# Reading a nanobody interface, replacement by replacement

The target is an antitoxin Xre/MbcA/ParS-like toxin-binding domain-containing protein from Gilvimarinus, possibly just one domain of it.

Target sequence: MNRAAENILTRWGISPSDQRLILGVPESENAYEEKGEYIIAIDDALKRLFENPKNIDQFMTMKNYNPPFCGLRPIDLLLSGDIRDFKKAWLAINAVARGHL

Starting nanobody: QVQLQESGGGLVQPGGSLRLSCAASGFTVSDYTMGWFRQAPGKEREFVAASIGSSGKTNYADSVKGRFTISTDNAKNTVYLQMNSLNSGDTAVYYCAATRWQFDGYWDKGLAEYWGQGTQVTVSS

Here is the predicted structure of the unmutated complex.
Amino acid sequence: MNRAAENILTRWGISPSDQRLILGVPESENAYEEKGEYIIAIDDALKRLFENPKNIDQFMTMKNYNPPFCGLRPIDLLLSGDIRDFKKAWLAINAVARGHL
Amino acid sequence: QVQLQESGGGLVQPGGSLRLSCAASGFTVSDYTMGWFRQAPGKEREFVAASIGSSGKTNYADSVKGRFTISTDNAKNTVYLQMNSLNSGDTAVYYCAATRWQFDGYWDKGLAEYWGQGTQVTVSS
């Protein structure tokens, strides 16, 4: 069970119904767990990127003008439930969080 | 080479105004989030103002809201900070900063990829 990922989504202000769209159901074990791992990794990257708790908790629901978000909220990319979109979001956020690299 | 060069600092009386300039080279300011930070002696560098190049949205520290205005001149690749109603609490070295990250949010100093050398603003009583 990826309860840590569900707790993170709740802290980001994501509704229970949207959390189900993002993560799917636990019965889809590999996809559910892999998506959860991306959520945890994204949250870790946000904590390295920001000192301000408001940005840590709200980043995923704020409009972002950088690719791949292109003026949408980063969470909107994850609503597809497609693991490839999780990877895109994680790569973009992690690249900035590793500093200017 | 990326460079940020601040200018326009100086000595000013309380209630006075100054306009700081930050000339950028090596990148286009409209592709970046541009910002101003300040550092008083013995204190940490603190956020003052930011402008998101892609949206034109601005954010301000509460302590300067209503008194300071950040703006850009894309033709000159320059960012400004208009500072009005200055008081002794505004005395600091002011730094221009830039980052490629553009989102609707407050700018953490940890996001800055480039810094200028700073320009001193002194508000004397």

The site combines the target's helical residues L49, K54, N55, F59, V96, G99 and H100 with two loop stretches, F50 to N52 and M62 to N66. The nanobody meets it mostly through CDR3, with a little help from CDR2. Numbering runs sequentially along each chain, without an antibody scheme.

Every structure and binding effect here comes from computation, not measurement. Each mutant is compared with the baseline, the best design up to that point.

## 1. D104A + D108S

This pair of CDR3 replacements is predicted to bind worse. In the baseline, D104 packs against and hydrogen-bonds to target Y65, and pairs backbone to backbone with K63. D108 rests on target F50 and E51 and hydrogen-bonds to the backbone of E51 and N52. Both carboxylates are removed, and the mutant has no reliable pose to show which loss matters.

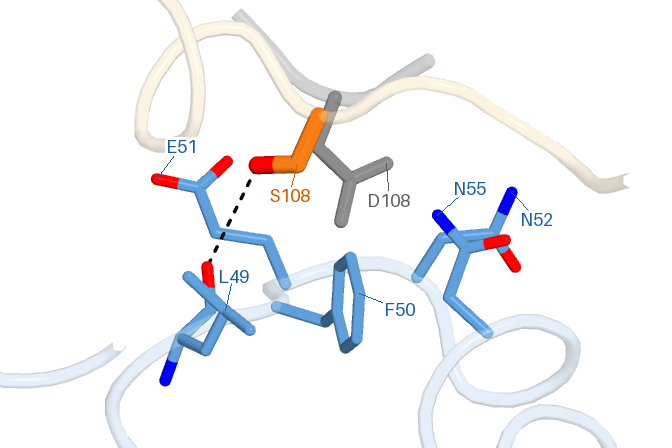
D108S near target F50, E51, N52 and N55, with the old side chain gray, the new one orange and target residues blue. Each close-up shows one of several predicted models, with close polar atoms joined by dashes; the text follows the consensus of the predictions, so the two can differ.

## 2. W101G + D108S

The calculation strongly disfavors this combination. The nanobody's W101 lies against target F59, N66, A92, I93 and V96, a mostly hydrophobic patch. Glycine has no side chain to cover it and makes CDR3 more flexible. That plausibly compounds the change at 108, though the mutant's placement is uncertain.

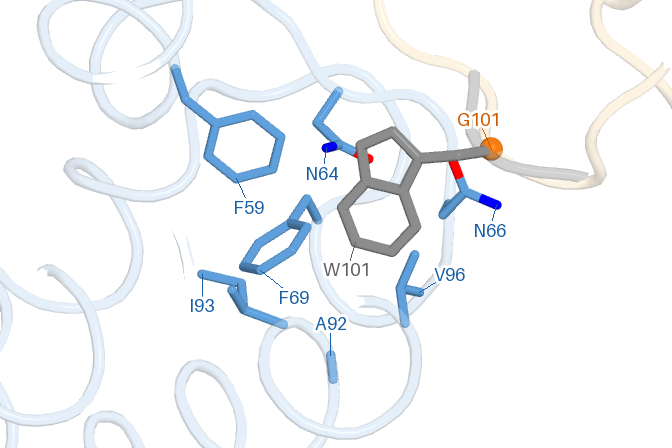
W101G laid onto the earlier design's pose, with target F59, A92, I93 and V96.

## 3. D108S

On its own, D108S is expected to reduce affinity. No trustworthy pose emerges, but serine may be too short to reach the target backbone at E51 and N52 as aspartate does. This replacement could account for the first mutant's decline, leaving D104A unresolved. The second mutant's steeper drop suggests an added cost from W101G.

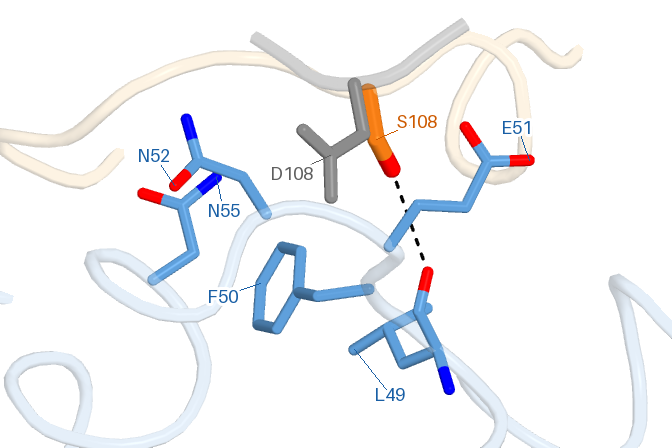
D108S beside target F50, E51, N52 and N55.

## 4. G105V

With valine at CDR3 position 105, the nanobody is predicted to bind worse. G105 only grazes target N55 and M62. A branched side chain might crowd them, or disturb a backbone shape that suits glycine. The modelled complex is too uncertain to tell these apart.

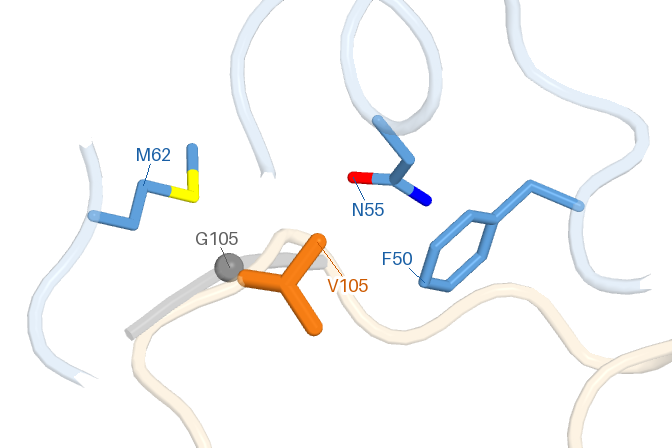
G105V with target F50, N55 and M62.

## 5. Q102W + Y106N

These two CDR3 replacements are disfavored by the calculation. Q102 lies against target Y65 and makes backbone hydrogen bonds with Y65 and N66. Y106 packs on and hydrogen-bonds to target K54, with a backbone bond to N55. Tryptophan adds bulk at one position while asparagine removes an aromatic face at the other. Either could be responsible, and the resulting pose is unresolved.

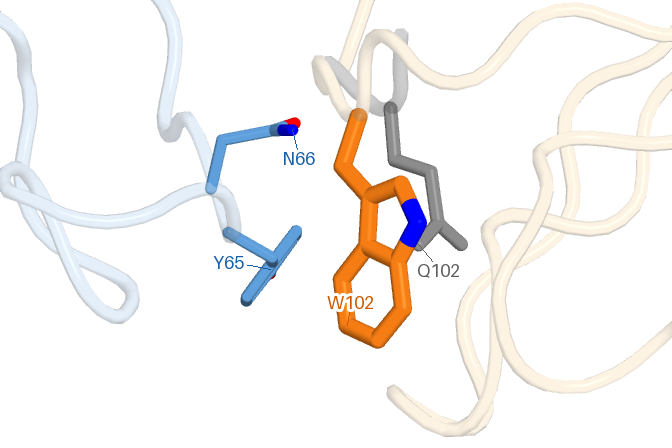
Q102W next to target Y65 and N66.

## 6. Y106V + D108N

Together, these are expected to reduce affinity. Valine lacks the ring and hydroxyl that Y106 offers target K54. Asparagine keeps the size of D108 but swaps an accepting oxygen for a donor group, probably a poorer partner for the target's backbone NH groups. With two changes and no dependable structure, both explanations remain guesses.

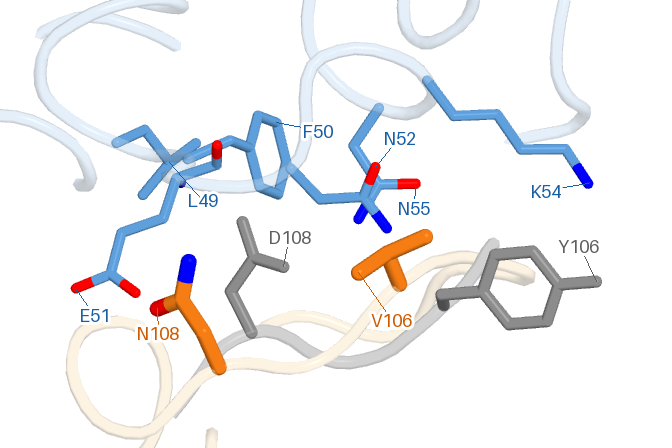
Y106V + D108N laid onto the earlier design's pose, with target F50, E51, N52, K54 and N55.

## 7. D108E

Lengthening this side chain by one carbon is expected to enhance affinity. E108 keeps aspartate's contacts with target F50 and E51 and its bonds to the E51 and N52 backbone. It adds packing on N52 and a hydrogen bond to N55, and the nanobody's Y106 now packs on N55 too. The extra reach apparently outweighs having a like charge close to target E51. D108E enters the baseline.

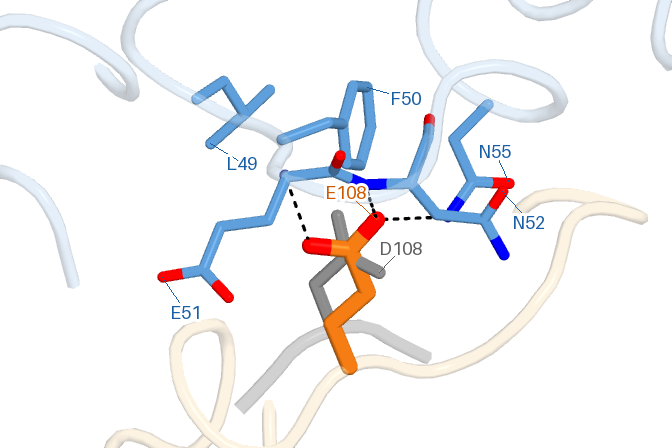
D108E among target F50, E51, N52 and N55.

## 8. D104Y + G110Y

This CDR3 double mutant is predicted to bind much worse. D104 holds the target loop at K63 and Y65, while G110 just brushes target H100. Two large rings could disrupt that hold or reshape CDR3, but the calculation cannot place the mutant with confidence, and neither replacement can be singled out.

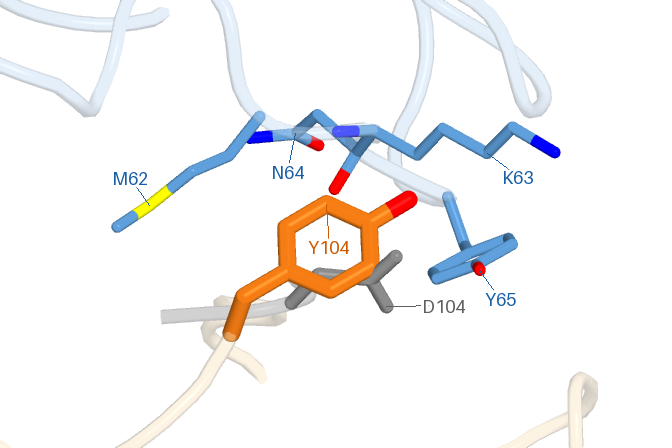
D104Y laid onto the earlier design's pose, with target M62, K63, N64 and Y65.

## 9. W101L + F103Y

The calculation strongly favors this pair. In the current baseline, W101 packs on target F59, I93 and V96; leucine keeps F59 and V96 and trades I93 for F50. Y103 retains phenylalanine's packing on target F50, N55, F59, M62 and N64, and adds a hydrogen bond to N55.

A compact hydrophobe beside a ring with a polar tip seems to suit this greasy patch and its polar rim, although the gain cannot be divided between them. Both join D108E in the baseline.

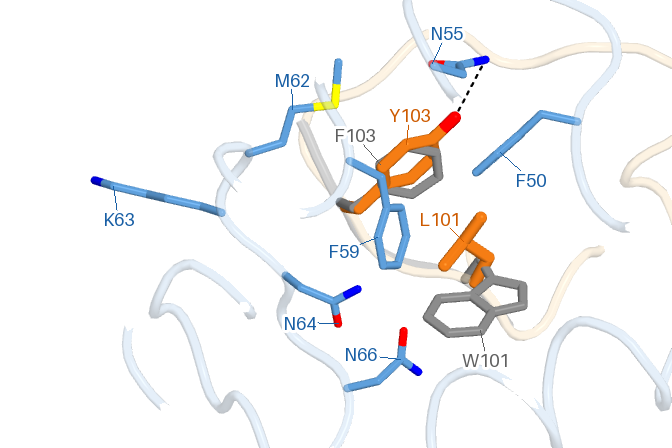
W101L + F103Y with target F50, N55, F59, M62 and N64.

## 10. S54A

This CDR2 replacement is predicted to leave binding about the same. S54 is barely in reach of target Y65, whereas alanine packs against it. The serine hydroxyl appears dispensable, and the new contact brings no clear gain. The baseline keeps serine.

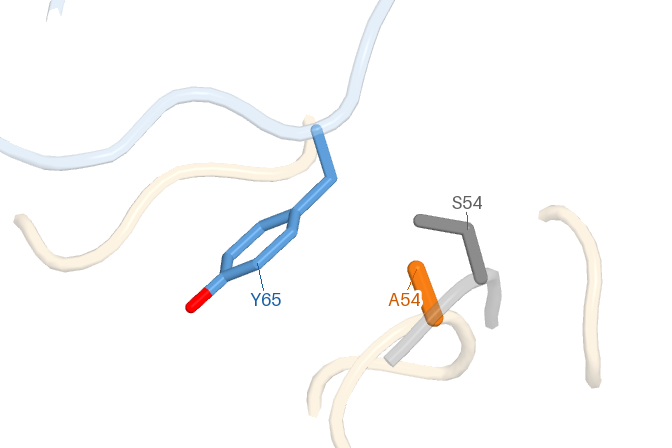
S54A beside target Y65.

## 11. L101F

Phenylalanine at 101 is expected to reduce affinity sharply. It keeps leucine's contacts with target F50, F59 and V96 and even adds L49, so the contacts do not explain the drop. Perhaps a rigid ring fits less comfortably beside the nanobody's Y103. Touching more of the target need not mean fitting it better.

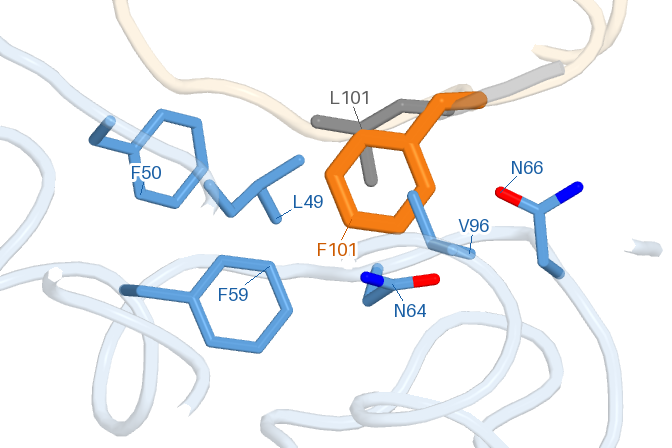
L101F with target L49, F50, F59 and V96.

## 12. E108D

Returning to aspartate is predicted to make the nanobody bind worse. D108 still touches target F50 and bonds to the E51 and N52 backbone, but it loses the N55 hydrogen bond and the packing on E51 and N52. Its charge also sits close to E51. Nearby, the nanobody's Y103 stops packing on N55 and M62, and Y106 on M62. Glutamate's length thus seems to help seat its neighbors too.

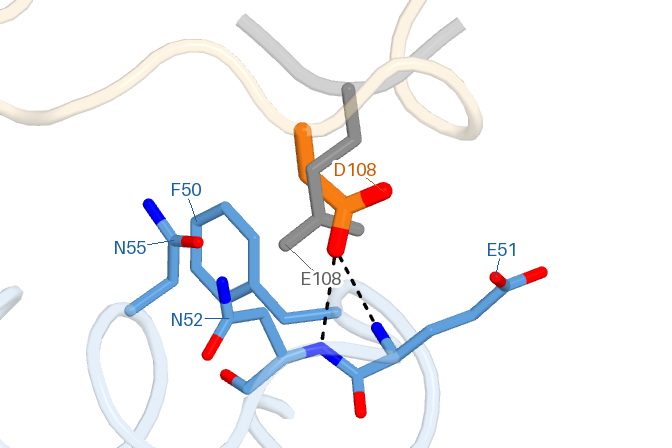
E108D with target F50, E51, N52 and N55.

## 13. L111Q

The calculation disfavors glutamine at this CDR3 position. L111 packs on target L49 and F50. Q111 keeps F50, reaches H100 and hydrogen-bonds to the L49 backbone, but gives up the packing on L49. The new bond probably fails to repay the lost hydrophobic contact and the cost of taking an amide out of water.

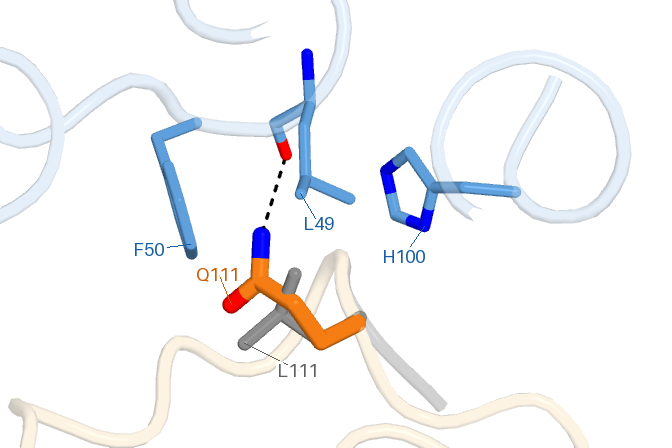
L111Q near target L49, F50 and H100.

## 14. S54D

An aspartate here in CDR2 is expected to reduce affinity. Serine's faint touch on target Y65 gives way to no stable contact, and the nanobody's L101 loses its packing on target F59. Since alanine is tolerated, the added charge or size is a likelier cause than the missing hydroxyl. The contacts do not reveal how the effect reaches CDR3.

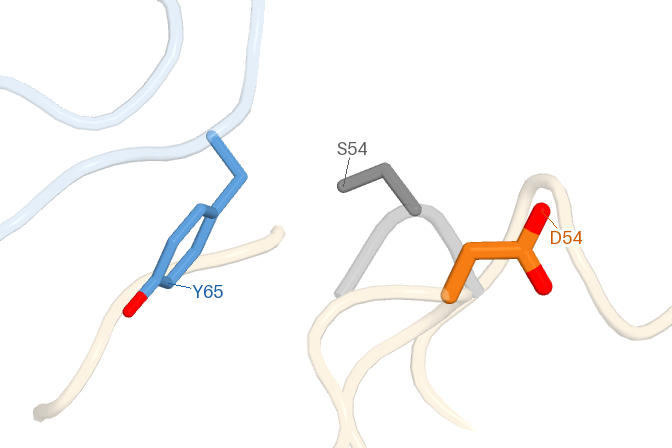
S54D near target Y65.

## 15. E108I + E113R

This CDR3 pair is predicted to bind far worse. Isoleucine cannot make glutamate's hydrogen bonds to target E51, N52 and N55, and only skims F50 and N55. R113 lightly touches target G99, as E113 does, plus H100. The nanobody's L101 also loses F50, and Y103 loses both its bond to N55 and its packing there. The broken network around 108 is the likelier cause, but the charge reversal at 113 may contribute.

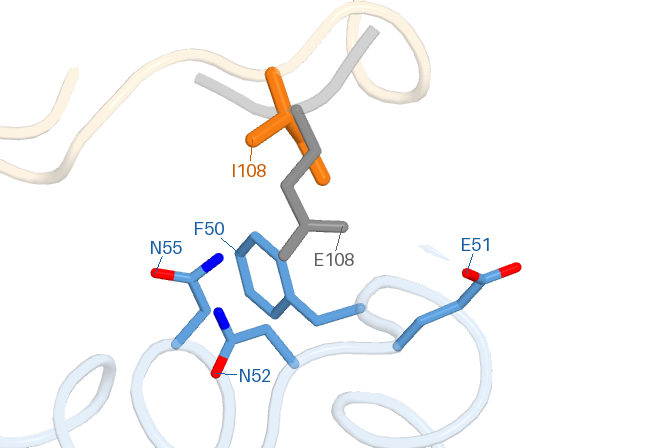
E108I with target F50, E51, N52 and N55.

## 16. L101A + Y106N

These replacements are heavily disfavored by the calculation. L101 covers target F50, F59 and V96, while Y106 now packs on K54, N55 and M62. Shrinking both probably strips away much of the interface's packing, though no convincing pose is found and their separate costs are unknown.

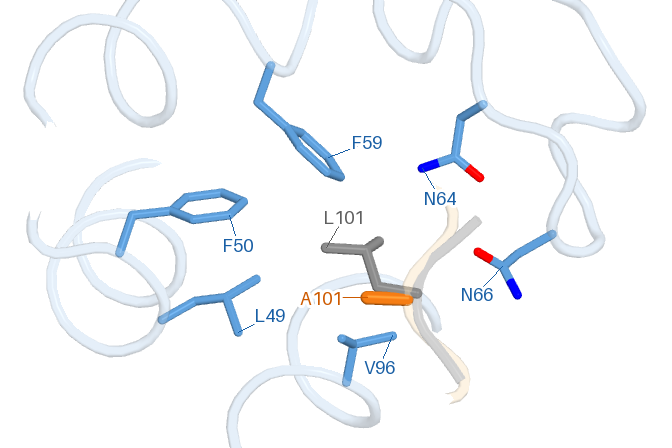
L101A laid onto the earlier design's pose, with target F50, F59 and V96.

## What this target wants

The best design is mutant 9, carrying W101L + F103Y + D108E. It is predicted to bind far better than the starting nanobody, with a confidently modelled interface.

Final nanobody: QVQLQESGGGLVQPGGSLRLSCAASGFTVSDYTMGWFRQAPGKEREFVAASIGSSGKTNYADSVKGRFTISTDNAKNTVYLQMNSLNSGDTAVYYCAATRLQYDGYWEKGLAEYWGQGTQVTVSS

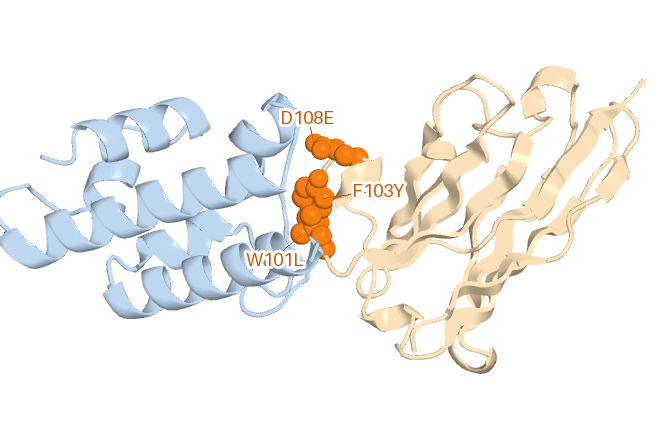
The final complex, with the target pale blue, the nanobody pale orange and side chains that differ from the start as orange spheres.

The predictions favor an interface carried by CDR3. At its center, leucine at 101 covers target F50, F59 and V96, paired with tyrosine at 103, which packs broadly and bonds to target N55. Position 108 does best with glutamate, long enough to engage both the target's E51 and N52 backbone and N55. Position 111 prefers hydrophobic leucine to glutamine against target L49 and F50.

Around this core, the nanobody's R100, Q102 and D104 hydrogen-bond along the target loop from K63 to N66, I52 and S55 rest on Y65, and Y106 covers K54, N55 and M62. Keeping them is the cautious choice, though 102, 104 and 106 were changed only in pairs and the others not at all.

The calculations argue against phenylalanine at 101, and probably very small residues there too. They also disfavor shorter side chains at 108, valine in place of G105, and aspartate at 54, where small, neutral serine or alanine serves about equally well.